# Side-chain swaps in a minibinder against a streptococcal tetratricopeptide repeat protein

The target, a tetratricopeptide repeat protein from Streptococcus, is represented by this sequence: MSSRFKAHYAAYIEEDYEKAITEIDRVISINPTIQYTRFVKFDISEKFGDIKNMKSIIQFFEESELRSKYHNNYIYMKSLLIKREDSVKEAKKYFKNNIKNYTEQAKERFINRLEK

The starting design is a 73-residue minibinder: EEEEEEELEELLELFRRYRELIEAIRRQDELAQAYPGVDEEEIEEYKGFLRWFLRQYLEVAGLVRRRRRERRQ

The site is largely helical. The binder's first helix runs from the target's Tyr12, Ile13 and Glu15, past Phe39, to Tyr76 and Phe110. The loop that follows meets the target's Tyr36, and the second helix reaches its Arg4 and Phe5.

All structures and binding outcomes here are computed predictions, not experimental measurements. Each step alters the working design, the best binder found up to that point, and is judged against it.

## Step 1: F49M

F49M is predicted to leave binding unchanged. Phe49, in the binder's second helix, rests against the target's Phe5, and methionine keeps that contact. An aromatic ring therefore seems dispensable here when another hydrophobic side chain takes its place. The working design retains phenylalanine.

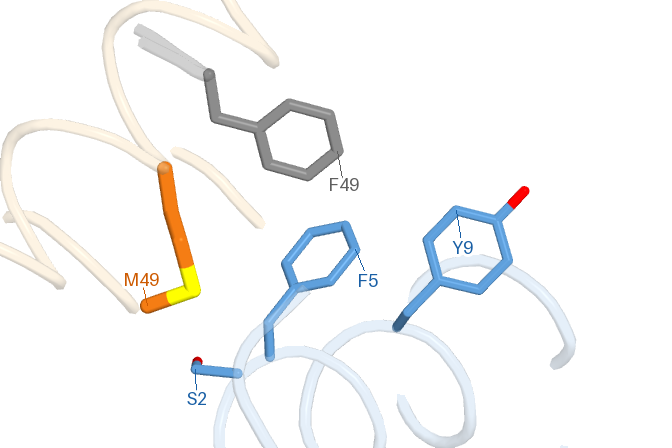
F49M near the target's Ser2, Phe5 and Tyr9, with the old side chain in gray, the new one in orange and target residues in blue. In every panel, a dashed line is a polar contact in that particular model; the description keeps to bonds found in a majority of the models.

## Step 2: E45M

With E45M, the modelled hold on the target is neither tighter nor looser. Glu45, also in the second helix, has no stable partner. Methionine only grazes the target's Arg4, while the binder's Glu42 stops packing against that residue. The added hydrophobic surface apparently finds little to cover, and the swap is not kept.

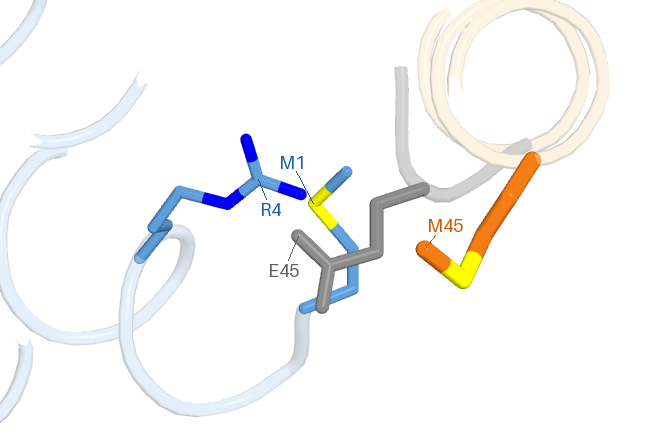
E45M beside the target's Met1 and Arg4, with the old binder laid onto the new pose.

## Step 3: Y18L

Should Y18L be adopted, the target is expected to be held about equally tightly. In the first helix, Tyr18 packs against the target's Ile13, which the smaller leucine scarcely reaches. The binder's Arg27 also loses contact with the target's Phe110. Neither contact appears decisive at this stage, and tyrosine stays.

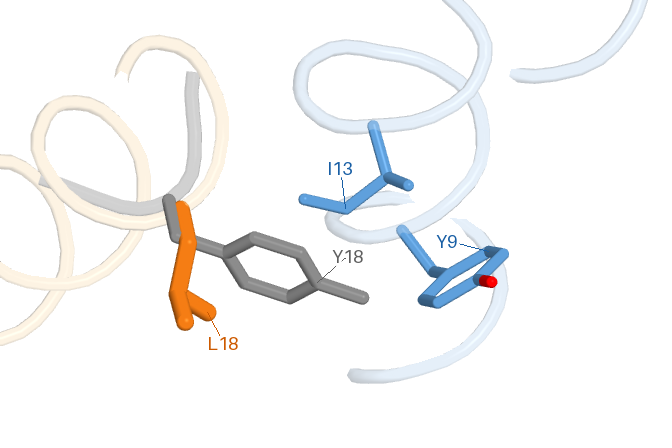
Y18L with the target's Tyr9 and Ile13.

## Step 4: Q28W+A34S

For Q28W+A34S, predicted binding is higher. Gln28, in the first helix, touches only the target's Phe39. Tryptophan spreads across the target's Tyr36, Phe39, Phe42, Asp43, Tyr76 and Met77, and hydrogen-bonds to Asp43. Loop position 34 makes no lasting contact as either alanine or serine.

An indole suits such a pocket, offering a broad face to aromatic walls and an NH to a carboxylate. It is the likelier source of the gain, although the swaps are not tested separately. Both enter the working design.

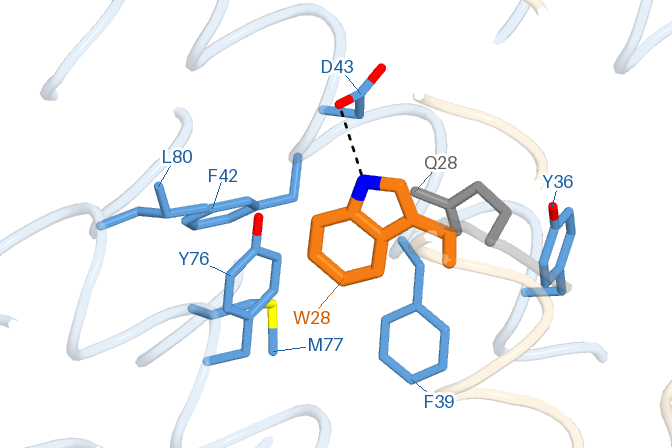
Q28W among the target's Tyr36, Phe39, Phe42, Asp43, Tyr76, Met77 and Leu80.

## Step 5: E42V

E42V strengthens predicted binding. Glu42, in the binder's second helix, forms a salt bridge with the target's Arg4; valine gives this up and packs against the target's Phe5. Salt bridges exposed to water often contribute little, so covering an aromatic ring may be the better use of this position. The swap is carried forward.

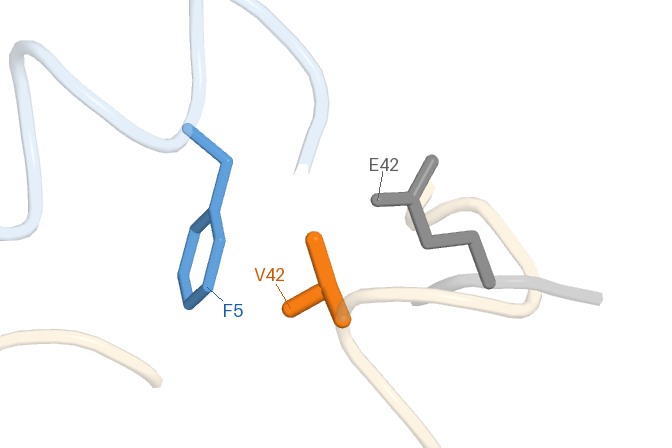
E42V beside the target's Phe5, with the old binder laid onto the new pose.

## Step 6: W52H

The swap W52H makes the computed hold neither firmer nor weaker. Neither side chain at this second-helix position engages the target consistently, which probably explains the indifference. A new contact between the binder's Leu31 and the target's Tyr102 brings no evident benefit, and Trp52 remains.

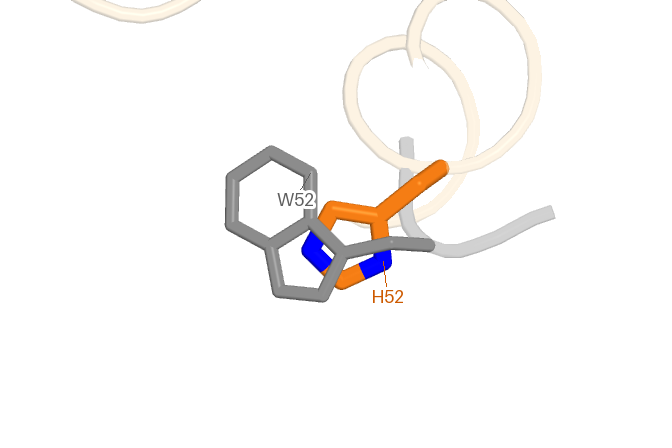
W52H, with no target residue near enough to be drawn.

## Step 7: R17A+Y35D

Should R17A+Y35D be adopted, the target is predicted to be held more weakly. Arg17, in the first helix, lies against the target's Tyr12, Ile13 and Glu15, donates a hydrogen bond to the Ile13 backbone and forms a salt bridge with Glu15. Alanine preserves only a faint touch on Tyr12 and Ile13.

In the loop, Tyr35 packs against the target's Tyr36, whereas aspartate meets the target's Tyr70 and hydrogen-bonds to Asn72 and Asn73. Despite these new bonds the pair is rejected, and this step cannot divide the loss between its swaps.

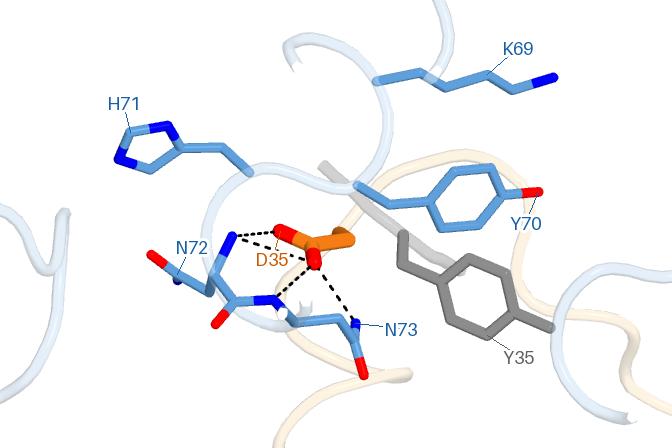
Y35D near the target's Lys69, Tyr70, His71, Asn72 and Asn73, with the old binder laid onto the new pose.

## Step 8: R17G

For R17G, modelled binding is lower. Glycine forfeits the arginine's hydrogen bond and salt bridge and only brushes the target's Tyr12 and Ile13. The binder's Leu21 also loses the target's Phe5 and Ile13. The missing side chain is a plausible cause, perhaps compounded by glycine's poor helix propensity. Arg17 is retained.

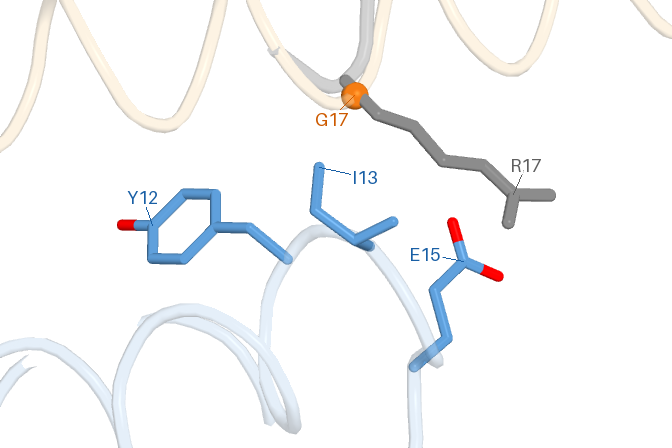
R17G facing the target's Tyr12, Ile13 and Glu15.

## Step 9: E45Y

E45Y leaves predicted binding essentially as it is. In the current working design, Glu45 packs against the target's Phe5, whereas tyrosine finds no regular partner. As with methionine, a more hydrophobic side chain offers no advantage, suggesting that this position is peripheral. Glutamate stays.

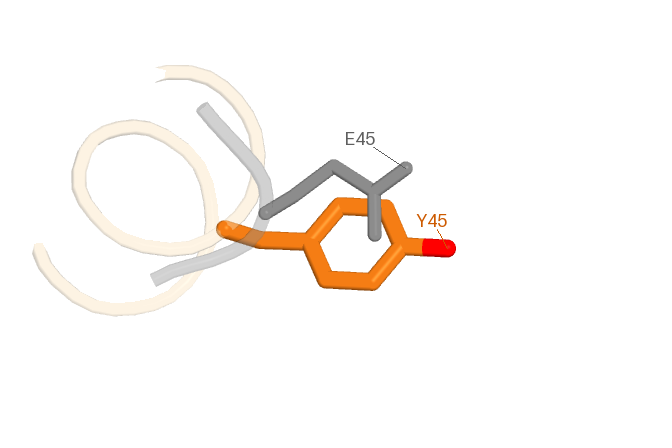
E45Y, with the old binder laid onto the new pose and no target residue within drawing range.

## Step 10: L21F+I25H

Under L21F+I25H, the predicted hold is much looser. Both positions lie in the first helix. Leu21 fits among the target's Phe5, His8, Tyr12 and Ile13, but phenylalanine keeps only His8 and Tyr12. Ile25 packs against the target's Phe5, while histidine merely skims its His8 and Tyr36.

Both positions thus let go of Phe5. A rigid ring and a more polar side chain probably fit this patch poorly, though their separate effects are unknown. The pair is discarded.

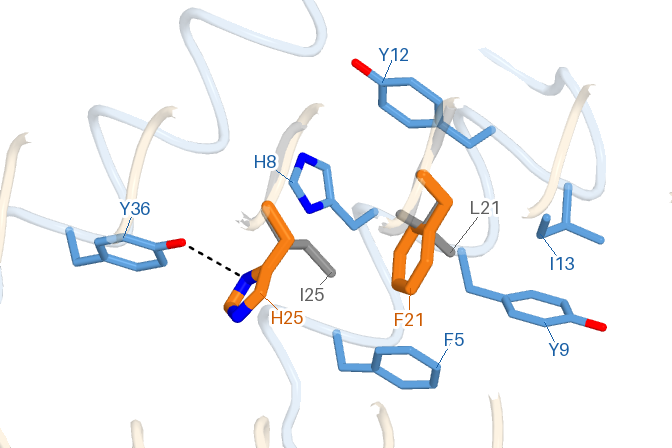
L21F+I25H with the target's Phe5, His8, Tyr9, Tyr12, Ile13 and Tyr36.

## Step 11: E41D

With E41D in place, the target is expected to be held about as tightly as before. Glu41, in the second helix, hydrogen-bonds to the backbone of the target's Met1 and Ser2 and packs against Met1. The shorter aspartate loses these contacts. Chain ends are often mobile, which may make such bonds worth little. The working design keeps glutamate.

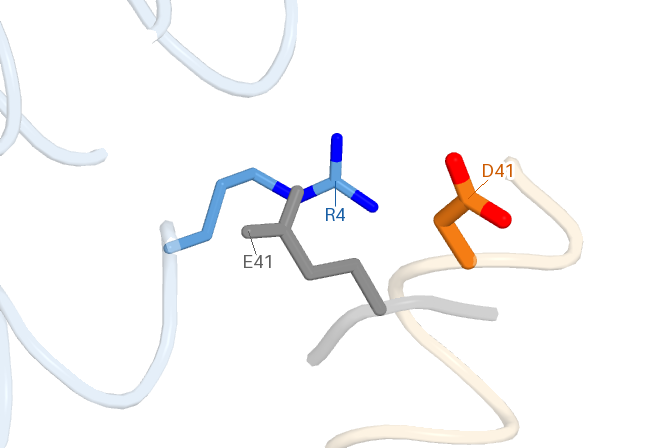
E41D near the target's Arg4, with the old binder laid onto the new pose.

## Step 12: Y35E

For Y35E, computed binding is steady. The binder's loop exchanges tyrosine's contact with the target's Tyr36 for glutamate's packing against the target's Ile34 and Gln35, with hydrogen bonds to the Gln35 backbone and Tyr70. The trade seems even, and it is not taken up.

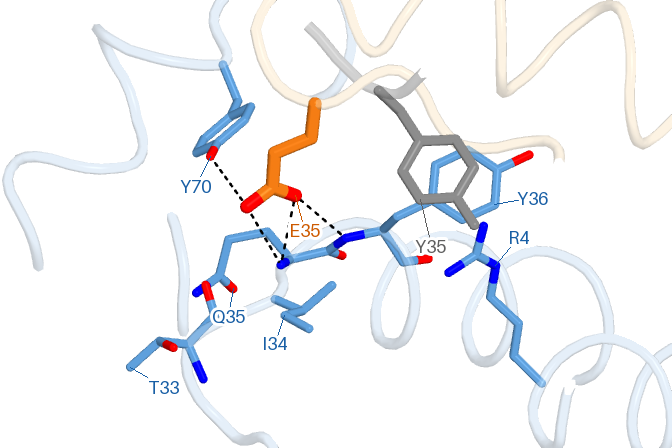
Y35E among the target's Arg4, Thr33, Ile34, Gln35, Tyr36 and Tyr70.

## Step 13: R17I

R17I greatly weakens predicted binding. The variant cannot be placed on the target with confidence, so no new contacts can be described. Like alanine and glycine, isoleucine cannot reproduce arginine's bonds to the target's Glu15 and Ile13 backbone, which suggests that hydrophobic bulk is no substitute for them. Arg17 again stays.

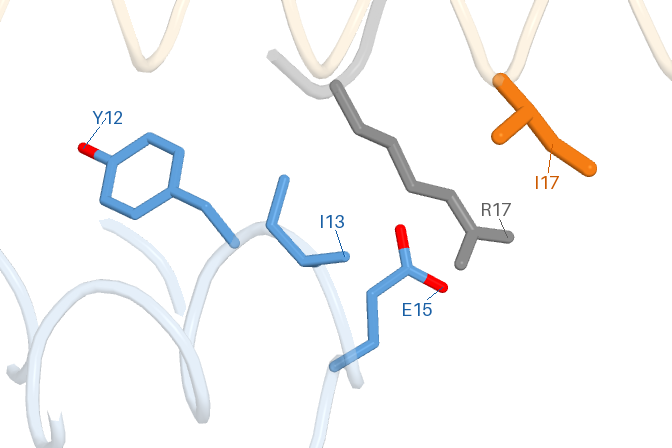
R17I with the target's Tyr12, Ile13 and Glu15, the variant being laid onto the earlier design's pose.

## Step 14: E4P

The change E4P tightens the modelled hold on the target. Position 4 lies near the start of the binder's first helix, and neither glutamate nor proline is in sustained contact with the target. Proline is often tolerated in a helix's first turn, but the contacts do not explain the gain. The swap joins the working design.

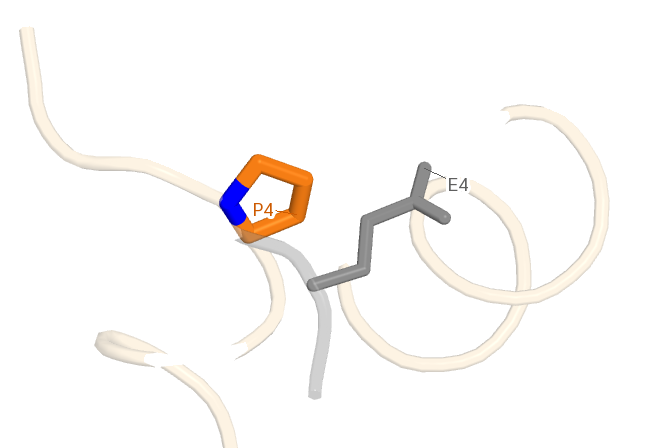
E4P, which has no target residue close enough to be drawn.

## Step 15: Y18L+R27H

Should Y18L+R27H be adopted, the target is predicted to be held far more weakly. Tyr18 now packs against the target's Tyr9 and Ile13 and hydrogen-bonds to Tyr9; leucine keeps only Ile13. Arg27, further along the first helix, lies against the target's Phe110 and Arg113, close to the latter's positive charge. Histidine relieves that repulsion and hydrogen-bonds to the target's Tyr76 and Arg113, yet the pose shifts, and the binder's Asp29 and Glu41 lose their bonds to the target's Tyr36 and Met1, respectively.

Y18L alone made little difference in step 3, which casts suspicion on R27H. The Tyr9 bond was absent then, however, so either swap may contribute. Neither is kept.

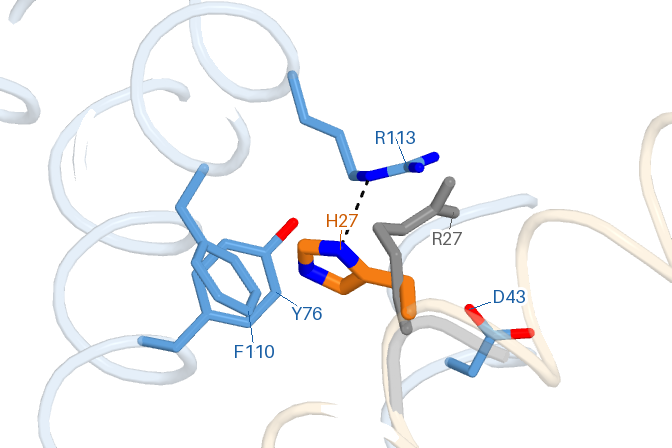
R27H beside the target's Asp43, Tyr76, Phe110 and Arg113.

## Step 16: P36E

For P36E, predicted binding is higher. Pro36, in the binder's loop, has no persistent contact. Glutamate packs against the target's Tyr36 and uses its backbone to hydrogen-bond to the target's Arg4. The backbone of the binder's Ala32 also gains a bond to the target's Asn73. Removing proline's constraint may let the loop settle against the surface, so the benefit need not come from charge. The swap is adopted.

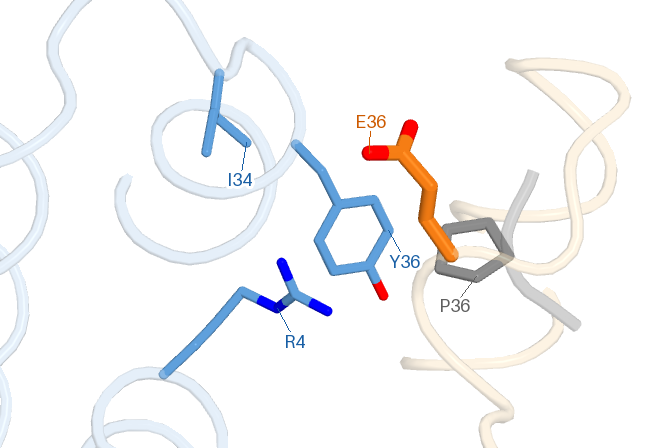
P36E with the target's Arg4, Ile34 and Tyr36.

## Step 17: Y35D

Y35D weakens computed binding. Tyr35 by now has no dependable contact, while aspartate packs against the target's Tyr70, His71 and Asn72 and hydrogen-bonds to the backbone from His71 to Asn73. The pose shifts, separating the binder's Tyr18 from the target's Tyr9 and breaking the bond from the binder's Ala32 to the target's Asn73.

Because glutamate was tolerated here, negative charge alone is an unlikely cause. The shorter aspartate may form its bonds only by displacing the binder. Tyrosine remains.

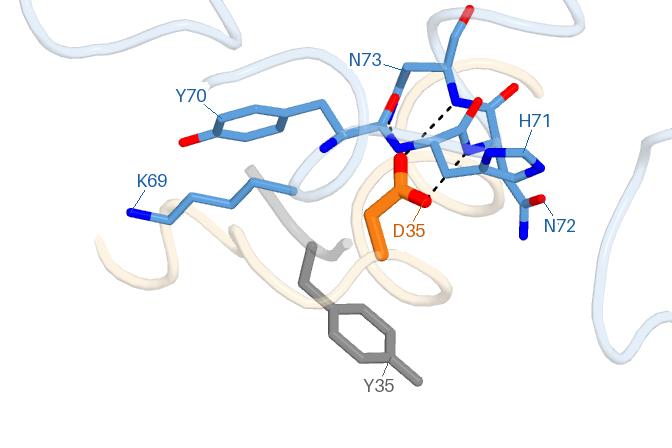
Y35D near the target's Lys69, Tyr70, His71, Asn72 and Asn73, with the old binder superposed on the new pose.

## The final design

The best design overall carries E4P+Q28W+A34S+P36E+E42V. Its modelled interface is confident, and it is predicted to bind far better than the starting design.

Its sequence is: EEEPEEELEELLELFRRYRELIEAIRRWDELAQSYEGVDEEVIEEYKGFLRWFLRQYLEVAGLVRRRRRERRQ

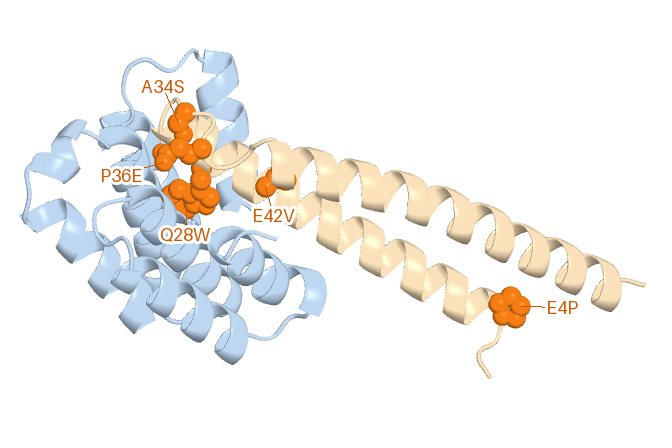
The whole final complex, with the target in pale blue, the binder in pale orange and side chains that differ from the start as orange spheres.

## What this target wants from a binder

The predictions favor an interface carried by the binder's first helix. Position 17 calls for arginine, which reaches the target's Glu15 and Ile13 backbone. Position 28 appears best served by tryptophan, a large aromatic donor in the pocket around the target's Phe39 and Asp43, although it was introduced together with A34S. Aliphatic residues at 21, 25 and 42 cover the target's Phe5 and its neighbours. Leu31, never varied, packs against the target's Tyr76 and Phe110.

In the binder's loop, the predictions prefer glutamate to proline at 36, and they also favor proline at position 4, for reasons that remain unclear. Binder positions 41, 45, 49 and 52 tolerate the swaps tried.

The changes to avoid, by the same predictions, are glycine or isoleucine at 17, aspartate at 35, and the pairs R17A+Y35D, L21F+I25H and Y18L+R27H. Extra hydrogen bonds are no guarantee of better predicted binding, particularly when they come with a shift in the binder's pose.